User: The target is bacterial acyl carrier protein: MTEQEIIEKTNRVFEEAFEIEAERLVPDAHIFSDLGLDSLDIVDLIVALQKSFGVKIRNEEAVRDIRTLADIYRFIATIKQDEAAKQG

The starting nanobody, numbered sequentially along the chain, is: QVQLVESGGGLVQAGGSLKVSCAASGRPKSIANTAWFRQAPGKEREFVSGIGLLGSTEYADSVKGRFTISRDNTKNTVSLQMDSLKPEDTAVYYCAAAIRPSGYFASESSYSYWGQGTQVTVSS

In silico complex, binder last:
């Protein structure tokens, strides 16, 4: 999965599931203070990301150090890299 | 909100090497894609190389295998190492940054912030 695909699919979740304007989706945007999500939104976000990428996300890992949109991109990239290593 | 400053240009003999650098300031962590473009006299500006937020790289066919793009996140600097230089590489090299990821590193219109350019001259 390419960097472009990770970013585009992640941004689509924010645009479609949370109705966030595309211009607000910048890498250093803080998920809570800049994008306006709350703790209930995080649950919905994890579900939407699992559906979009076909992955399983453990909640405690997802929330530990994720603060910005870029942190989500890196987190997804790590999951996809680990899946590729197990299947290869 | 992002300022870009290129450095490292100069005169070099054909077959030589040169490294150009692009330092970002203001809000450098907002940058998604960084790219190098170049413009030779009488020609249109063309894509040289780009690097994405997650480390993906792309090169124009004319420079592939000779140029290497890299990023230093602690200095907020993107560099282009140019080896095996040819007179055809003579141009003003521009650094460009986009705060929104795009599907194409080569898409000039996706870049909102541009440096002033640094001259690279390759003599035969």
């Amino acid at each position: 999965m390419t960097e472009q695909e990770i970013i585009e699919k992640t941004n689509r979740v924010f645009e479609e599931a949370f109705e966030i304007e595309a211009e607000r989706l910048v890498p250093d945007a803080h998920i809570f203070s800049d994008l306006g999500l709350d703790s209930l939104d995080i649950v919905d976000l994890i579900v939407a990301l699992q559906k979009s990428f076909g992955v399983k996300i453990r909640n405690e890992e997802a929330v530990r150090d994720i603060r910005t949109l870029a942190d989500i991109y890196r987190f997804i990239a790590t999951i996809k890299q680990d899946e590729a290593a197990k299947q290869g | 909100q992002v300022q870009l400053v290129e450095s490292g240009g100069g005169l070099v003999q054909a077959g030589g090497s040169l490294k150009v650098s692009c330092a970002a300031s203001g809000r450098p962590k907002s940058i998604a894609n960084t790219a190098w473009f170049r413009q030779a006299p009488g020609k249109e500006r063309e894509f040289v190389s780009g690097i994405g937020l997650l480390g993906s790289t792309e090169y124009a066919d004319s420079v592939k295998g000779r140029f290497t793009i890299s990023r230093d996140n602690t200095k907020n600097t993107v560099s282009l190492q140019m080896d095996s230089l040819k007179p055809e590489d003579t141009a003003v090299y521009y650094c460009a940054a986009a705060i929104r990821p795009s599907g194409y590193f080569a898409s000039e219109s996706s870049y909102s912030y541009w440096g002033q350019g640094t001259q690279v001259t390759v003599s035969s």

All structures and binding outcomes here are predictions, with no experimental measurements behind them.

Round 1 makes S30L in CDR1 and G103I in CDR3. S30 grazes the target's P27 and D28, and G103 its Q4 and E8. Where does the variant stand relative to the starting design, its parent?

Reply: Behind it in predicted binding, so the parent stays. L30 rests against target V26 and I103 makes a backbone hydrogen bond to target Q4, but the binder's I99 loses its own contact with V26. The new contacts may come at the expense of the existing fit.

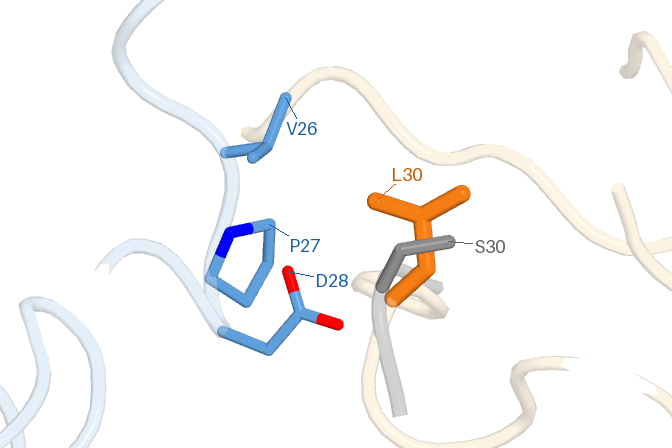
S30L beside target V26, P27 and D28, with the old side chain gray, the new one orange and target residues blue. In every panel, a dashed line is a polar contact in that particular model; the text follows the consensus of the predictions, so the two can differ.

User: Round 2 pairs R27H with G103R. R27, in CDR1, forms a salt bridge with target D28, while G103 skims target Q4 and E8. Does this cost any binding?

Reply: Yes, a large loss is predicted, and the parent is kept. The variant cannot be placed reliably on the target. Histidine is shorter than arginine and mostly neutral, so it may suit D28 poorly, but either substitution could be responsible.

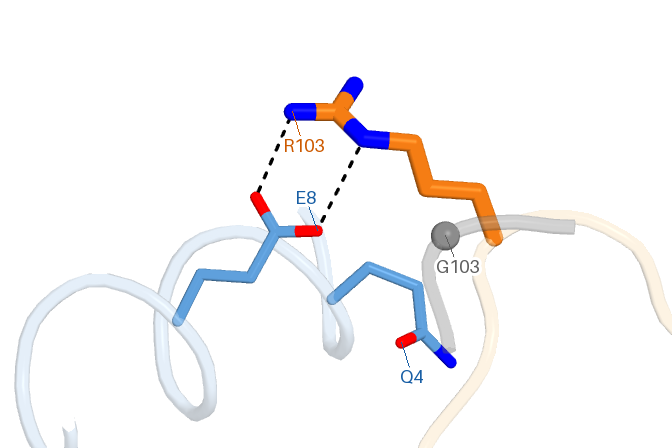
G103R with target Q4 and E8.

User: Round 3 combines R27F with S56N. R27 pairs with target D28, and S56 in CDR2 lies against target E3, hydrogen bonding through backbone and side chain. Does recognition improve?

Reply: No, predicted recognition worsens sharply, and both are dropped. No dependable binding geometry emerges. Phenylalanine cannot form a salt bridge and asparagine is longer than serine, so contacts with both acidic target residues may suffer.

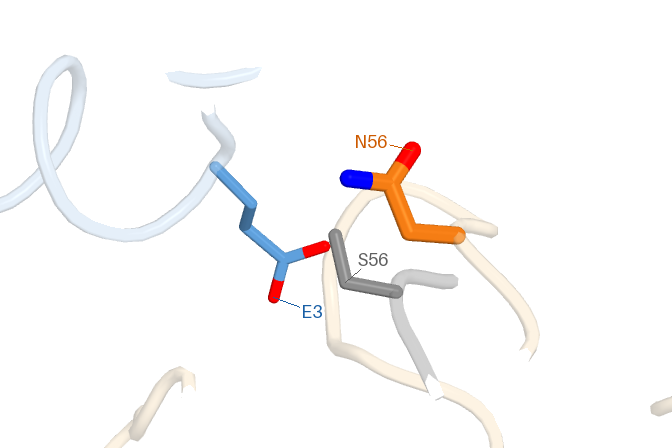
S56N with target E3.

User: Round 4 tries R27K and G103K, again at the salt bridge to target D28 and the glycine near target Q4 and E8. Which binds more strongly, variant or parent?

Reply: Neither; they look about equivalent in the predictions, so the parent stays. K27 has no lasting target contact, K103 only brushes target Q4, and binder I99 leaves target V26. The salt bridge is thus dispensable in this pairing. Positive charge near an acidic target may compensate, though the contacts do not explain the tie.

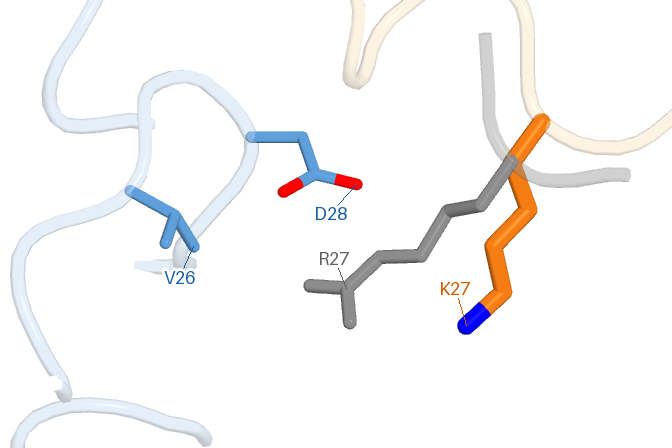
R27K with target V26 and D28.

User: Round 5 makes G52T and L53F in CDR2. G52 grazes target E3. L53 makes a backbone hydrogen bond to E3 and nestles against the target's P27, A70 and Y73. Is binding enhanced?

Reply: No, it is predicted to be greatly diminished, and neither is kept. The complex is too uncertain to read contacts from. Both substitutions add bulk, which could crowd a loop whose backbone comes close to E3.

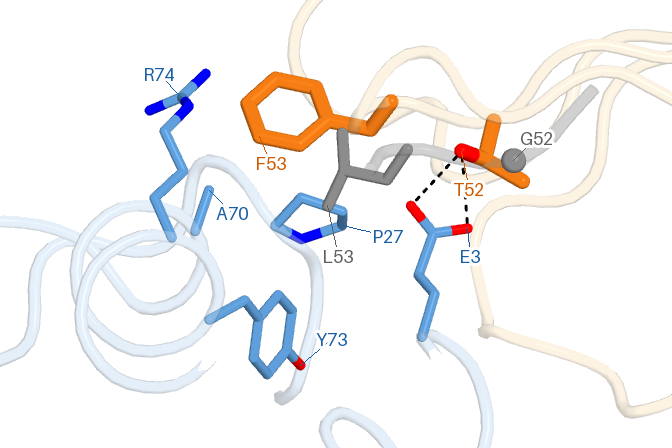
L53F and G52T with target E3, P27, A70, Y73 and R74.

User: Round 6 makes L53N and G55N. Both old residues form backbone hydrogen bonds to target E3, and L53 also covers target P27, A70 and Y73. Does binding get worse or better?

Reply: Much worse, by prediction, so the parent stands. There is no trustworthy placement. A polar amide probably suits leucine's nonpolar patch poorly, and replacing glycine may strain the turn, but these effects cannot be separated.

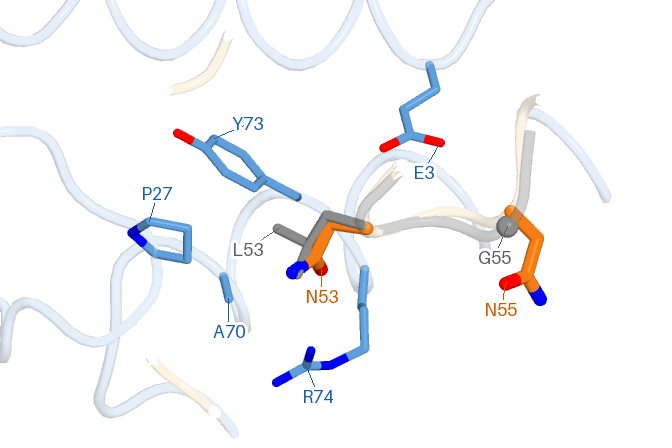
L53N and G55N with target E3, P27, A70, Y73 and R74.

User: Round 7 brings R27Q and G103S, replacing the partner of target D28 and the glycine skimming target Q4 and E8. Where does this variant stand?

Reply: Behind the parent in computed binding, and it is set aside. Its position on the target is unresolved. Glutamine can hydrogen bond but lacks charge, which fits a preference for a positive residue at binder position 27.

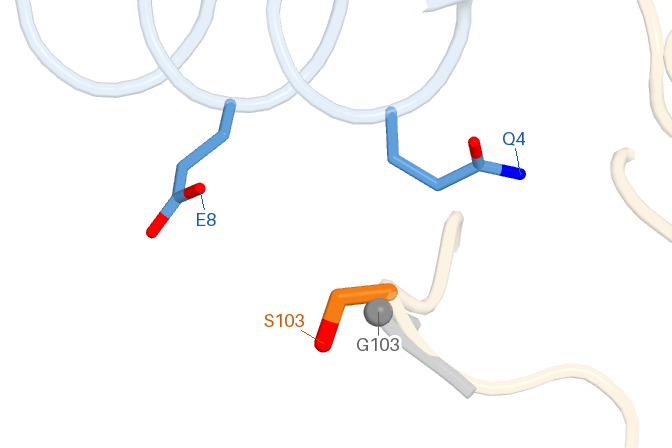
G103S with target Q4 and E8.

User: Round 8 makes A98S and R100H in CDR3. A98 has no consistent target contact, and R100 leans on target A22. Is there a cost in binding?

Reply: No, a gain is predicted, and this becomes the parent. H100 lies against target E23, binder Y104 picks up target Q4, and S98 still makes no stable contact. The compact ring may let the loop settle more favorably, or serine may shape it indirectly; neither can take sole credit.

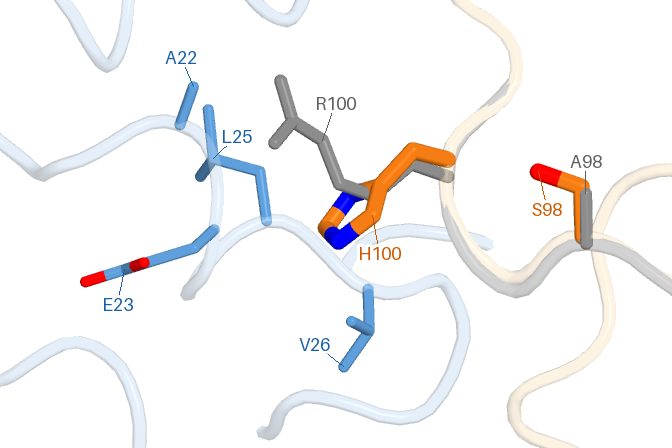
R100H and A98S with target A22, E23, L25 and V26.

User: Round 9 tries R27L and S30A. R27 bridges to target D28, and S30 lightly contacts target P27 and D28. Do they confer improved recognition?

Reply: No, modelled recognition is far poorer, so the parent stays. A30 makes a backbone hydrogen bond to D28 and binder P101 reaches P27, but L27 holds no contact and binder Y104 loses target Q4. The additions apparently cannot offset removing a positive charge beside D28.

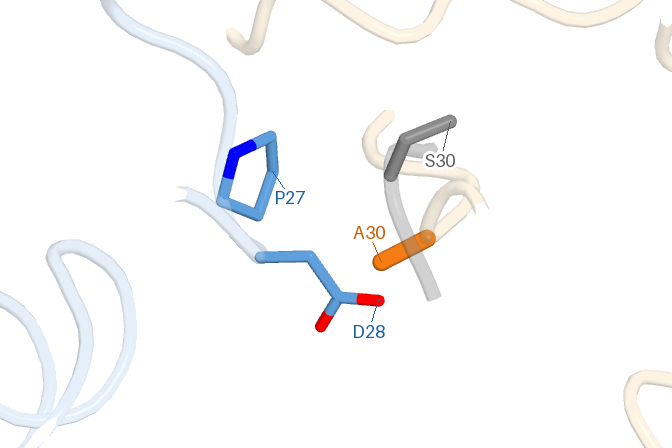
S30A with target P27 and D28.

User: Round 10 makes I99T and G103S. I99 sits against target V26, and G103 just reaches target Q4. Which is stronger, variant or parent?

Reply: Their predicted binding is about equal, and the parent is retained. T99 only skims target V26 and P27, S103 hydrogen bonds to target E8, and binder Y104 loses Q4. A polar gain may balance the reduced packing.

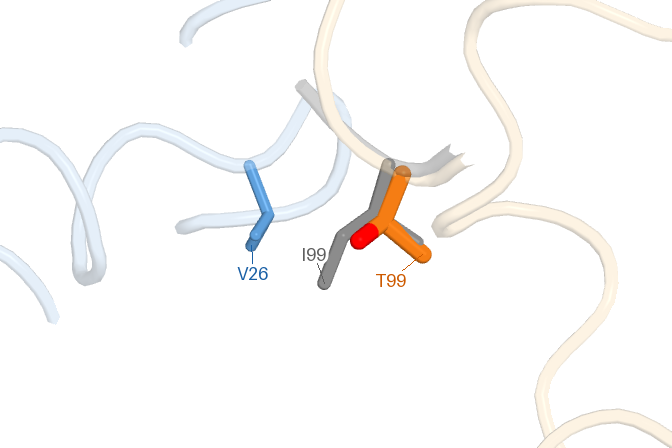
I99T with target V26.

User: Round 11 pairs K29S in CDR1 with F105K in CDR3. K29 brushes target P27 and D28, while F105 has no persistent target contact. Is binding enhanced?

Reply: Yes, enhanced in the predictions, and both carry forward. S29 sits against D28 and hydrogen bonds to it. The binder's S30 adds a backbone hydrogen bond to D28 and its A32 settles on P27, although its Y104 loses target Q4. K105 only grazes target E3. A small serine may let CDR1 approach more closely, while K105 could contribute charge attraction.

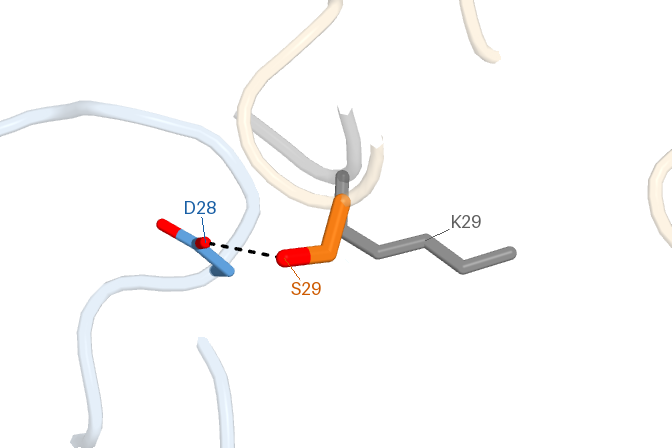
K29S with target D28.

User: Round 12 makes R27G and S29Y. Both old residues engage target D28, by salt bridge and hydrogen bond respectively. Does binding get worse or better?

Reply: It is expected to get far worse, so neither is adopted. G27 has no stable contact and Y29 scarcely reaches D28. The binder gains a hydrogen bond from S30 to D28 and packing of P101 against target P27, but losing the arginine and serine interactions probably outweighs these.

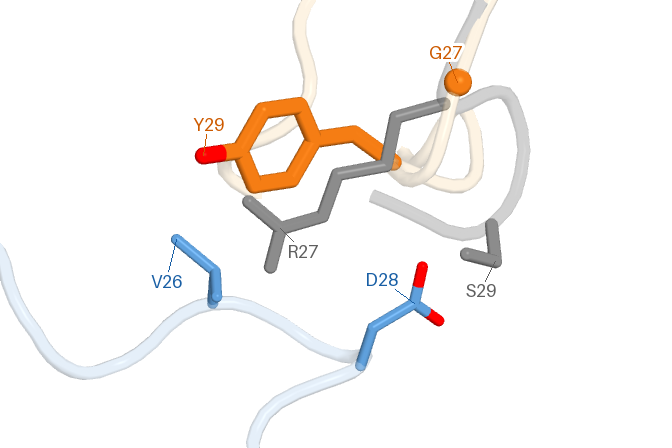
S29Y and R27G with target V26 and D28.

User: Round 13 tries S29F and G52D. S29 hydrogen bonds to target D28, and G52 lies at the edge of target E3. Where does the variant stand against the parent?

Reply: Far behind in predicted binding, leaving the parent unchanged. No reliable arrangement emerges. Phenylalanine lacks serine's hydroxyl, and aspartate could both crowd and repel E3.

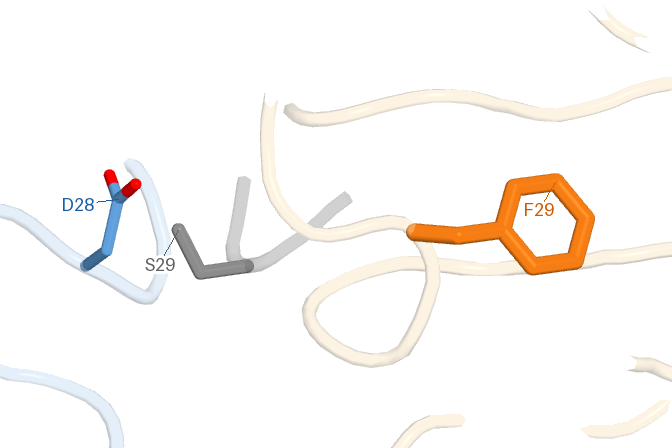
S29F with target D28, the variant laid onto the parent's pose.

User: Round 14 makes A32Q and G52F. A32 in CDR1 rests on target P27, and G52 skims target E3. Does this cost anything?

Reply: Yes, computed binding falls steeply, and the parent stays. The new contacts are uncertain, but both side chains may be too large. Polar, acidic and aromatic replacements for G52 all accompany large losses, suggesting little room there, though none is tested alone.

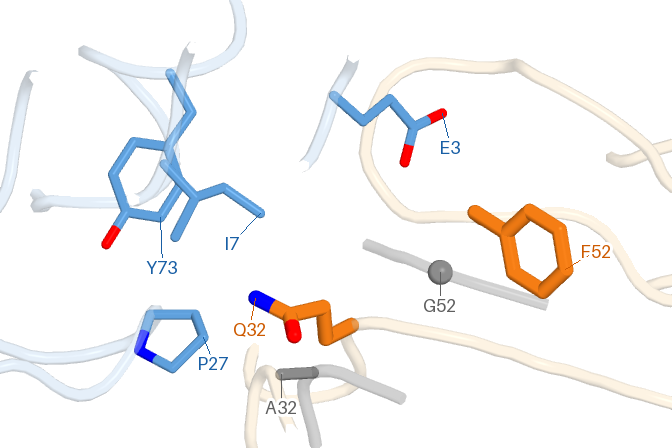
A32Q and G52F with target E3, I7, P27 and Y73.

User: Round 15 combines A32V with P101Y. A32 contacts target P27, and P101 in CDR3 lies against target I7 and Y73. Does recognition improve?

Reply: Yes, predicted recognition improves, making this the parent. V32 keeps the P27 contact. Y101 gives up Y73 but spreads over the target helix at Q4, I7 and E8, and binder H100 gains a hydrogen bond to the backbone of target E23. Tyrosine's broad ring may cover the helix better, and valine may fit P27 more snugly; their shares are unknown.

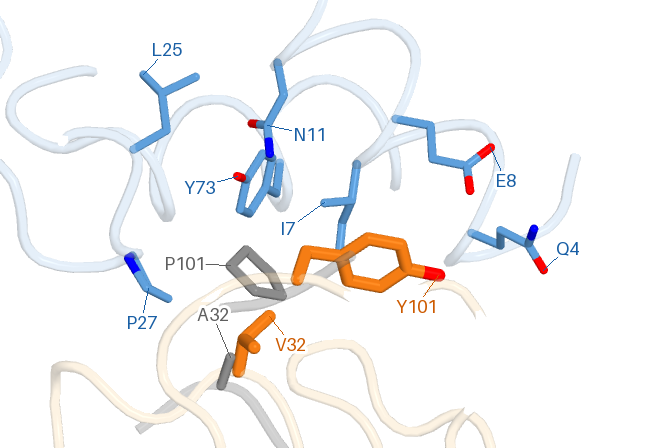
P101Y and A32V with target Q4, I7, E8, N11, L25, P27 and Y73.

User: Round 16 makes V32L and H100P. V32 touches target P27, while H100 rests against target E23 and hydrogen bonds to its backbone. Which binds more strongly?

Reply: The parent, by a wide predicted margin, so it stays. The variant has no convincing placement. Proline cannot donate histidine's hydrogen bond and constrains the loop, while leucine may overfill the space beside P27.

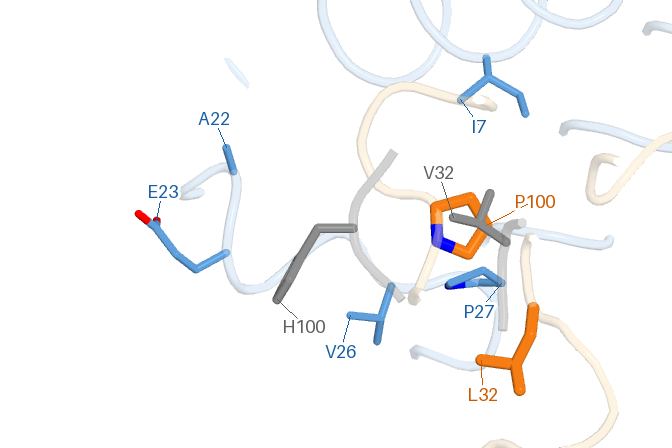
H100P and V32L with target I7, A22, E23, V26 and P27, the variant laid onto the parent's pose.

User: Which design is best overall, and what does this target want from a binder?

Reply: The round 15 design, predicted to bind far better than the start. It carries K29S, A32V, A98S, R100H, P101Y and F105K, and its interface is modelled with confidence.

Its sequence is: QVQLVESGGGLVQAGGSLKVSCAASGRPSSIVNTAWFRQAPGKEREFVSGIGLLGSTEYADSVKGRFTISRDNTKNTVSLQMDSLKPEDTAVYYCAASIHYSGYKASESSYSYWGQGTQVTVSS

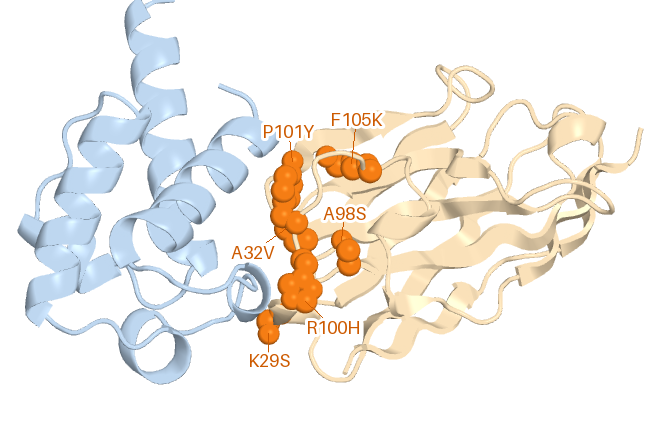
The whole final complex, with the target pale blue, the binder pale orange and side chains that differ from the start as orange spheres.

The predictions favor hydrogen bond donors around the target's acidic residues, with closely fitted nonpolar groups between them. Since every substitution comes paired, preferences at single positions remain inferences.

In CDR1, they favor a positive residue at 27 and small S29 and S30 around target D28, with compact V32 on target P27. In CDR2, they favor keeping G52 and the L53 to S56 turn, whose backbone holds target E3 with help from the S56 hydroxyl. Its leucines supply nonpolar packing, L53 against target P27 and Y73, and L54 against target E3, I6, Y73 and R74. In CDR3, they favor H100 donating a hydrogen bond to target E23's backbone and aromatic Y101 across target Q4, I7 and E8. Binder I99 covers target V26, though threonine is tolerated alongside G103S.

The predictions argue against uncharged residues at binder position 27, aromatics at 29, anything larger than valine at 32, added bulk at 52, disturbing the CDR2 turn, and proline at 100.